# A helical minibinder against a SLOG family protein

An aspartate on a loop just past the end of a helix marks this site on a SLOG family protein, offering a binder both a negative charge and backbone for hydrogen bonding. Every structure and binding effect described here is a computational prediction, not a measurement.

Target: MVRRVARATEEDMQRNAKQSTPDAGFRIAIIGSRTFSNTKLLTNIMDEHLDRATLIVSGGADGGDKMGARWARKNGLPTKIFEPDHKRYRHAYHHRNRLIVENCDLVVAFWDGRSTGTKYTIDYARKLGVDVRIVKF

Starting binder, 64 residues: SIERLERMAEETLEKRREWEAVFDELEEAAGGATREEIKKIRRKKRRMDNIVLGYLQLAIEAAQ

Folding the sequences together gives this model.
Amino acid sequence: MVRRVARATEEDMQRNAKQSTPDAGFRIAIIGSRTFSNTKLLTNIMDEHLDRATLIVSGGADGGDKMGARWARKNGLPTKIFEPDHKRYRHAYHHRNRLIVENCDLVVAFWDGRSTGTKYTIDYARKLGVDVRIVKF
Amino acid sequence: SIERLERMAEETLEKRREWEAVFDELEEAAGGATREEIKKIRRKKRRMDNIVLGYLQLAIEAAQ
């Protein structure tokens, strides 16, 4: 039987005190340029997060976004997709990218070092204190 | 209902903790190749729990 329960009581109390809200999951946004095509790289990077990921957030664009969603489906993970609304917003891509950042705990960005859209998302994540992992390609 | 879905998420997390304790004991008792196979199953169990939690999160959001 599990005797470790008695030893873990103080650790359980400290865990609860550190997490004033339940830690029900870890949401990861996968973003990248439309020209990103290296499936093996994306898989190798994202597999490192597989043991903690509960939800994948994406922008629905071609390239990195769709490859990330495909990785999520291959692994059975749910996805939450934010598409730009050009009918409602003049700067629909910026608005959509802000929603992505606001709905995740980590941004994994496959970035060529030049894409201004990807740079915008990285900068916004840092502004909000959301962790960013940049994968140059 | 949202309340039922939230209870399901809480129960999933509690059961996860209970299973983690079981896996701790199994890994401690096992050695060599058997321990490595237990670690593989533990990882698969954690991933399944994560998938369930993710879908519960989406279901809660949809019910609001």

The binder's second helix makes most of the contacts. Arg43, Arg47 and Asn50 gather around that aspartate, target Asp51. Further along, Ile51 meets target Gly76 and Leu77, Tyr55 rests on target Pro78, Leu58 lies against target Leu55, and Glu61 pairs with target Lys80. From the first helix, Leu13 reaches target Ala24.

All replacements are in the binder. Each variant derives from the template, the best design so far, and only predicted improvements are carried forward.

## The second helix over target Thr54 and Pro78

The first variant has glutamine in place of Asp24, tryptophan in place of Glu25 and asparagine in place of Gly54. The predicted effect is strongly negative, with no reliable placement of the binder. Only Gly54 originally touches the target, grazing its Thr54 and Pro78, so there may be little room for a side chain.

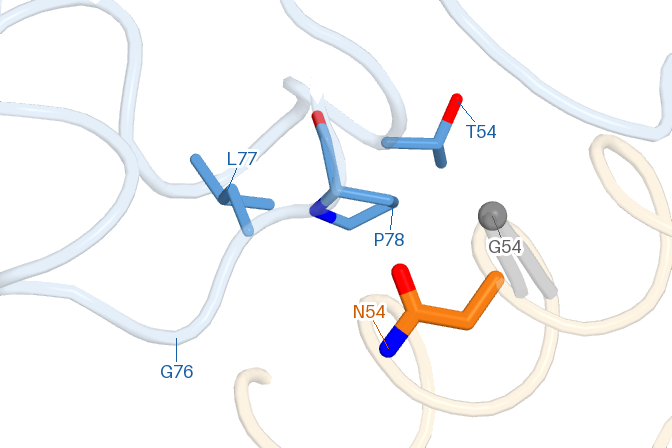
Asparagine in place of Gly54, overlaid on the template pose, with the old residue gray, the new orange and target Thr54 and Pro78 blue. Dashes in these pictures mark polar contacts in a single prediction; the text follows the consensus of the predictions, so the two can differ.

Tyrosine in place of Asn50, with phenylalanine in place of Leu58, is predicted to impair binding severely. No convincing complex emerges. Losing Asn50's hydrogen bond to the target's Asp51 backbone could be responsible, as could crowding by either ring.

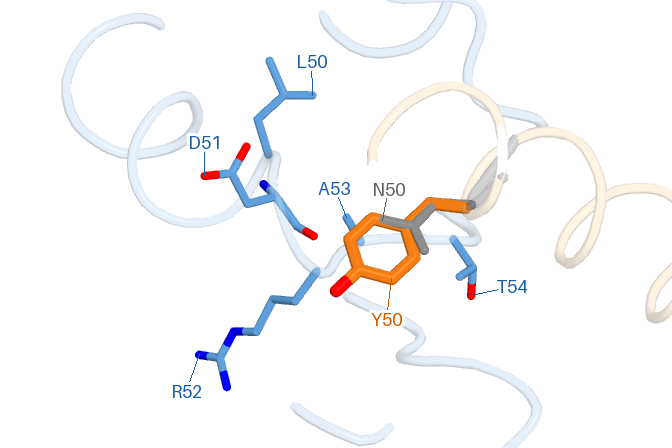
Tyrosine in place of Asn50, overlaid on the template pose beside target Asp51 and Thr54.

With lysine in place of both Arg43 and Tyr55, and isoleucine in place of Gln57, the predicted effect is negative. The binder shifts and Ile57 brushes the target's Pro22–Ala24 loop. The lysines still meet target Asp51 and Pro78, so the contacts offer no clear explanation.

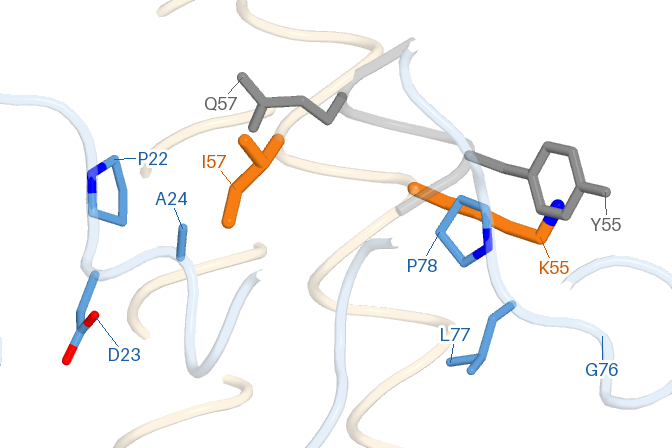
Isoleucine in place of Gln57 and lysine in place of Tyr55, with target Ala24 and Pro78.

Asparagine in place of Arg16 and alanine in place of Gln57 leave predicted binding essentially unchanged. The binder moves, but neither position holds a lasting contact before or after.

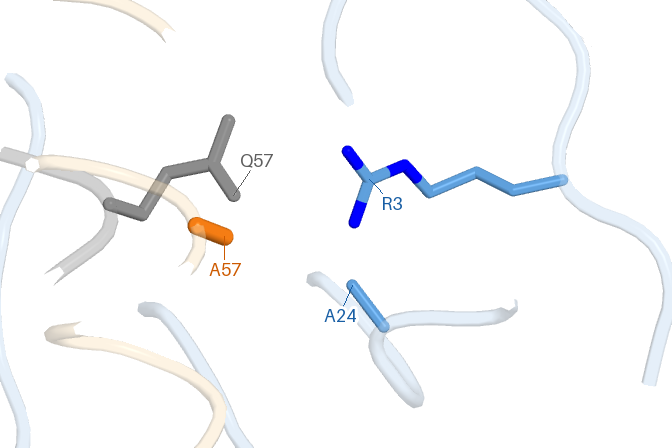
Alanine in place of Gln57, with target Arg3 and Ala24.

Alanine in place of Ile51, with isoleucine in place of Leu53, is predicted to improve binding. Ala51 only skims the target's Gly76–Pro78 loop, while Ile53 packs against target Thr54, which leucine merely grazes. The binder resettles: Arg46 and Arg47 gain packing on target Asp51, and Arg16 hydrogen-bonds to the target's Asp23 backbone. Reduced bulk at 51, altered branching at 53, or both may allow a closer fit. This variant becomes the template.

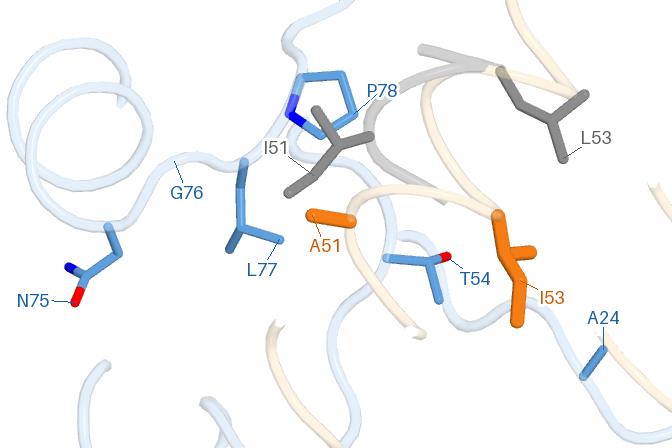
Alanine in place of Ile51 and isoleucine in place of Leu53, with target Thr54 and Gly76–Pro78.

## The flank near target Ala24 and its surroundings

For alanine in place of Glu14 and serine in place of Lys40, the predicted effect is strongly negative. The binder adopts a different pose, which the contacts cannot explain, since neither position engages the target in either design.

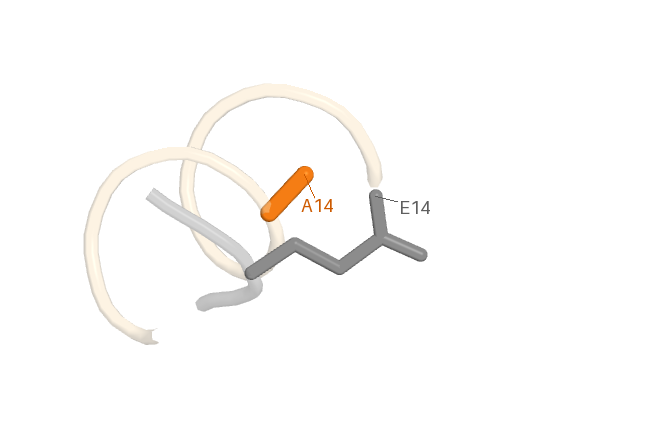
Alanine in place of Glu14, with the template overlaid on the variant's pose.

Aspartate in place of Glu6, lysine in place of Glu11 and leucine in place of Gln57 are predicted to impair binding. Asp6 reaches target Met1 and Leu57 grazes target Ala24 as the binder shifts, while Leu58 leaves target Lys80. Arg16 trades its backbone hydrogen bond for a salt bridge to target Asp12, perhaps offset by repulsion from target Arg15.

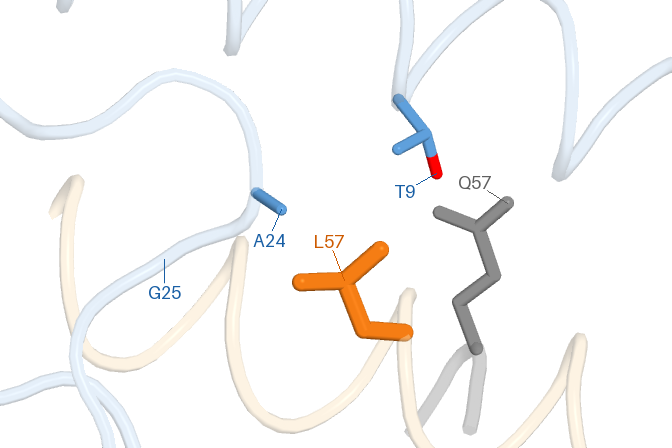
Leucine in place of Gln57, in the variant's pose, with target Thr9, Ala24 and Gly25.

With leucine in place of Ile53 and alanine in place of Gln57, the predicted effect is strongly negative, and the binder's position becomes uncertain. Losing isoleucine's fit against target Thr54 may matter, although Leu53 and Ala57 coexist harmlessly in an earlier variant that retains Ile51.

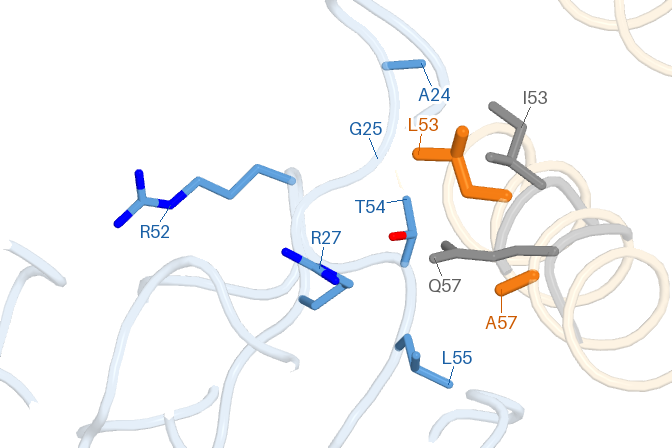
Leucine in place of Ile53 and alanine in place of Gln57, overlaid on the template pose near target Ala24 and Thr54.

Tyrosine in place of Arg7, aspartate in place of Glu10 and phenylalanine in place of Leu13 have a negative predicted effect. Position 13 swaps target Ala24 for target Thr9, and Arg16 loses its backbone hydrogen bond. The larger ring may steer the helix away from that loop.

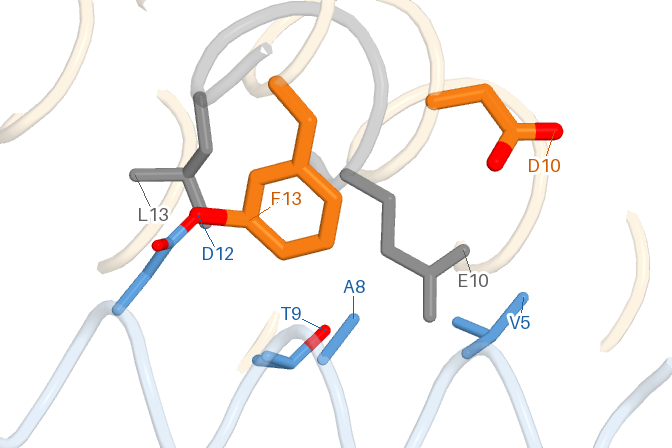
Phenylalanine in place of Leu13 and aspartate in place of Glu10, in the variant's pose, with target Thr9 and Asp12.

## The target's Gly76 and Asp51 loops

Serine in place of Gly31, alanine in place of Glu36 and arginine in place of Ala51 are predicted to impair binding. Arg51, the only one at the interface, hydrogen-bonds to the target's Asn75 backbone. That gain apparently fails to cover the loss of Arg16's bond to target Asp23 and Arg46's packing on target Asp51.

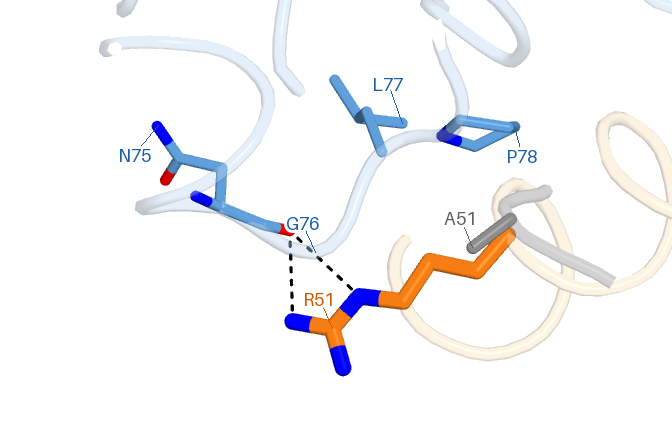
Arginine in place of Ala51, with target Asn75 and Gly76.

Next come methionine in place of Leu13, aspartate in place of Arg43 and leucine in place of Tyr55. The predicted effect is negative. Packing loosens at target Ala24 and Pro78, and position 43 disengages from target Asp51, plausibly because the two carboxylates repel.

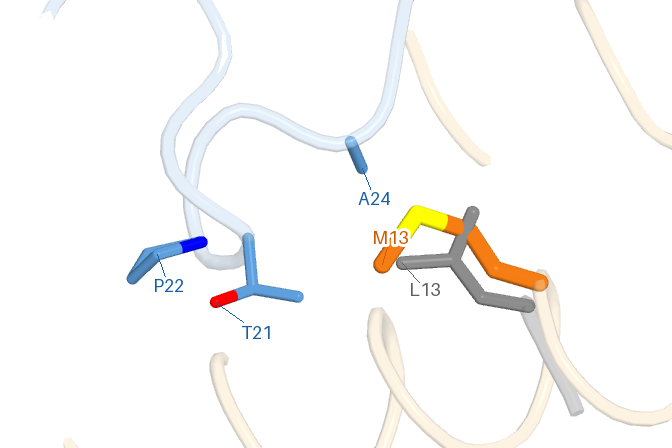
Methionine in place of Leu13, with target Pro22 and Ala24.

Proline in place of Glu11, methionine in place of Arg46 and asparagine in place of Tyr55 are predicted to impair binding greatly, leaving no dependable pose. Each is suspect: proline can disrupt a helix, methionine cannot keep Arg46's salt bridge to target Asp51, and asparagine offers target Pro78 less surface.

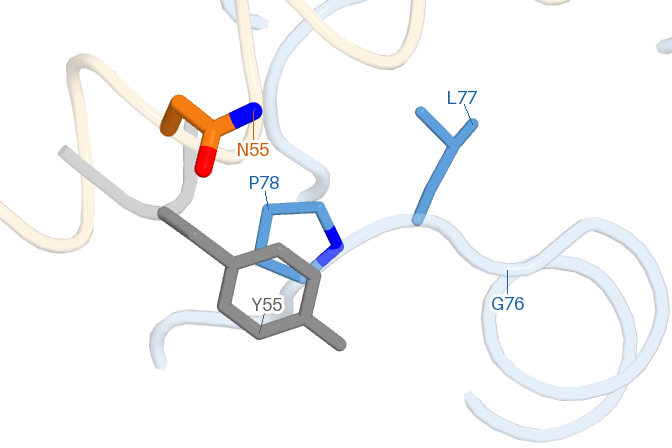
Asparagine in place of Tyr55, overlaid on the template pose beside target Pro78.

With glycine in place of Glu10, phenylalanine in place of Leu13 and glutamine in place of Gly54, the predicted effect is strongly negative. The binder cannot be placed reliably. Crowding against target Thr54 and Pro78 is again plausible, though the new glycine may also loosen the first helix.

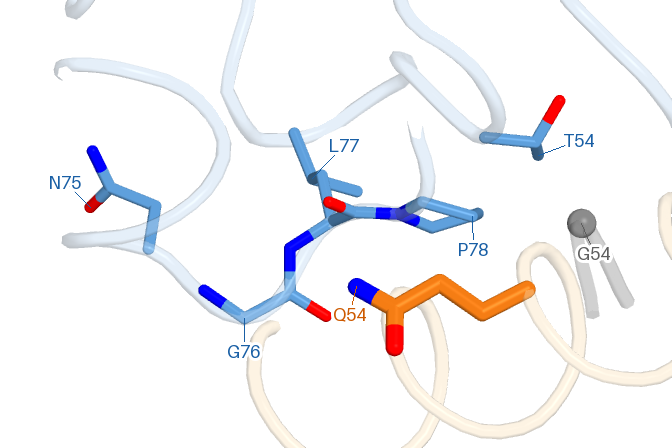
Glutamine in place of Gly54, overlaid on the template pose near target Thr54 and Pro78.

For lysine in place of Leu26, glutamate in place of Ile41 and arginine in place of Tyr55, the predicted effect is positive. Arginine's long stem preserves packing on target Pro78, and the residue adds a hydrogen bond to the target's Gly76 backbone. The binder shifts, giving up Arg16's backbone bond and Arg47's packing on target Asp51. Arg55 is the likeliest contributor, since the other two make no lasting contact, but it is not tested alone. All three enter the template.

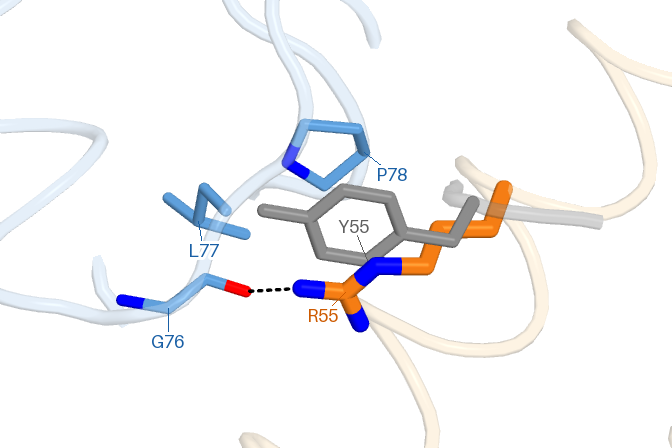
Arginine in place of Tyr55, with target Gly76 and Pro78.

## From the target's Asp23 loop across the central face

Methionine in place of Ala9, histidine in place of Leu13 and alanine in place of Gln57 are predicted to improve binding. His13 lies against target Asp23 and hydrogen-bonds to its backbone, which a leucine side chain cannot do. Ala57 takes over the packing on target Ala24, and Met9 brushes both residues. The three may be complementary, and together they update the template.

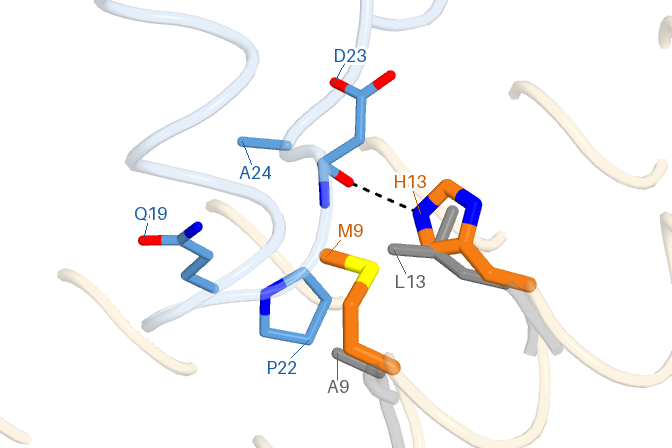
Histidine in place of Leu13 and methionine in place of Ala9, with target Asp23 and Ala24.

Glycine in place of Arg43, phenylalanine in place of Gly54 and isoleucine in place of Ala57 have a strongly negative predicted effect. No trustworthy pose remains. Target Asp51 loses a partner, and the added bulk probably crowds the closely fitted helix.

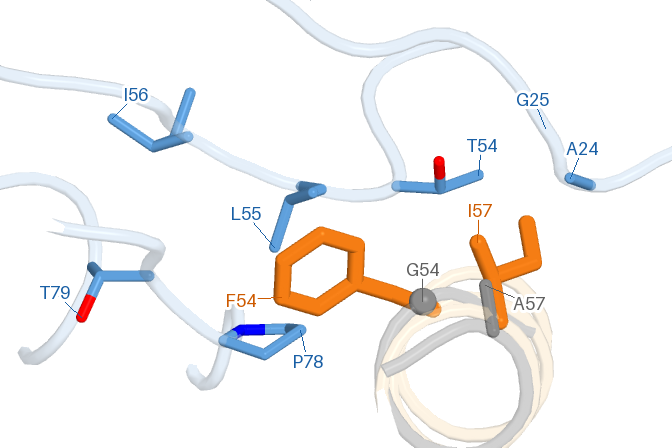
Phenylalanine in place of Gly54 and isoleucine in place of Ala57, overlaid on the template pose near target Ala24, Thr54 and Pro78.

Tyrosine in place of Met9, phenylalanine in place of Glu10 and glutamate in place of Arg46 are predicted to impair binding sharply. Neither ring finds a partner, and His13 loses its hold on target Asp23. Position 46 also releases target Asp51, consistent with charge repulsion.

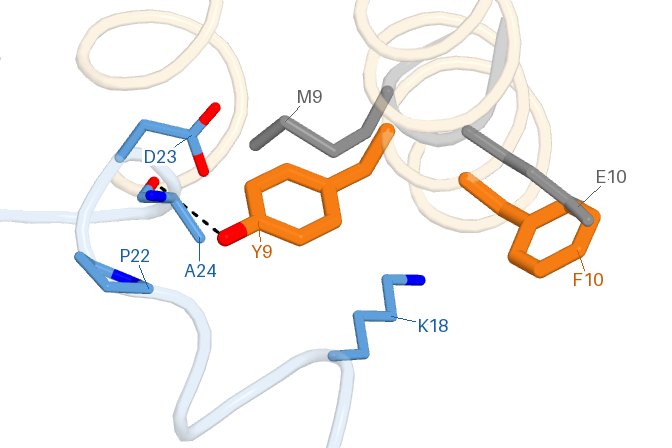
Tyrosine in place of Met9 and phenylalanine in place of Glu10, with target Pro22–Ala24.

With phenylalanine in place of both Arg47 and Leu58, and glutamine in place of Arg55, the predicted effect is strongly negative and the pose unresolved. Phenylalanine cannot supply Arg47's salt bridge to target Asp51, and glutamine may fall short of target Gly76. Phe58 could also be too bulky.

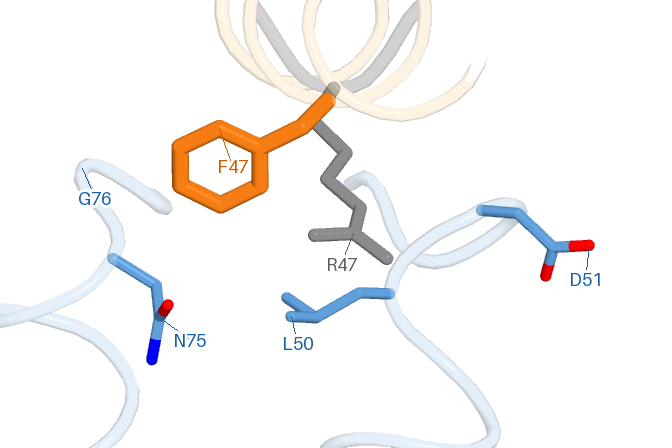
Phenylalanine in place of Arg47, with target Leu50 and Asp51.

Alanine in place of Met9 and histidine in place of Arg46 are predicted to impair binding. Ala9 and Glu6 settle against target Pro22, and Arg47 regains packing on target Asp51, but His46 hardly reaches that aspartate. A shorter, mostly neutral side chain may be a poor substitute for arginine.

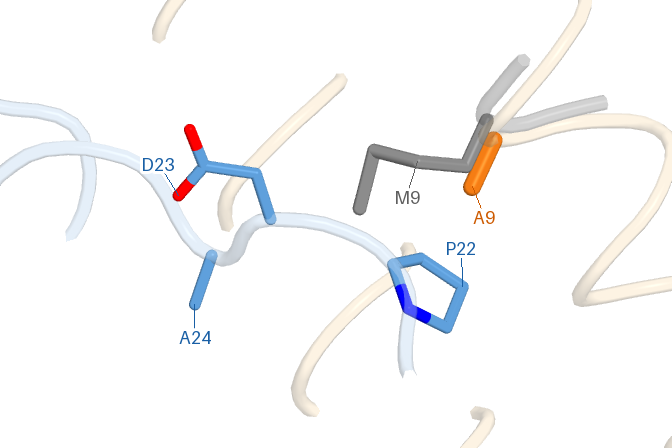
Alanine in place of Met9, with target Pro22–Ala24.

## The whole interface

The best design is the template carrying Met9, His13, Lys26, Glu41, Ala51, Ile53, Arg55 and Ala57. It is predicted to bind far better than the starting binder, with a confidently modelled interface.

Final binder: SIERLERMMEETHEKRREWEAVFDEKEEAAGGATREEIKKERRKKRRMDNAVIGRLALAIEAAQ

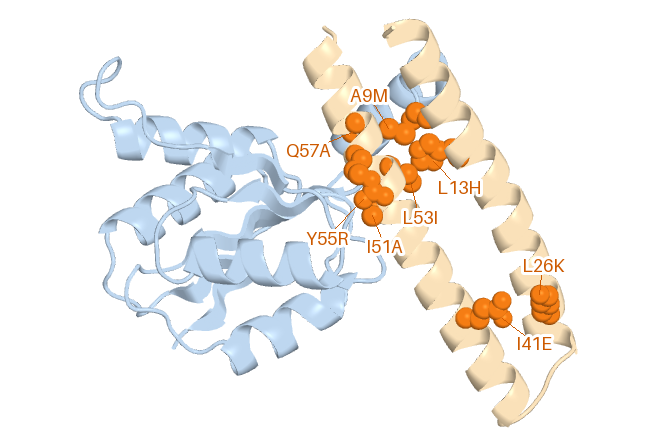
The final complex, with the target pale blue, the binder pale orange and side chains that differ from the start as orange spheres.

The predictions favor arginines at binder positions 43, 46 and 47 around target Asp51, with Arg47 forming the salt bridge. They also favor side chains that hydrogen-bond to the target's loop backbone: His13 to target Asp23, Asn50 to target Asp51 and Arg55 to target Gly76. Aliphatic Ile53 covers target Thr54, Leu58 lies against target Leu55 and Lys80, and acidic Glu61 pairs with that lysine. Between these anchors, the preferred binder residues are small: Ala51, Gly54 and Ala57.

Because replacements always come in groups, the cautions are inferences. The predictions argue against acidic or neutral substitutes in the arginine cluster, bulk at binder positions 54 and 57, and phenylalanine at 13 or 58.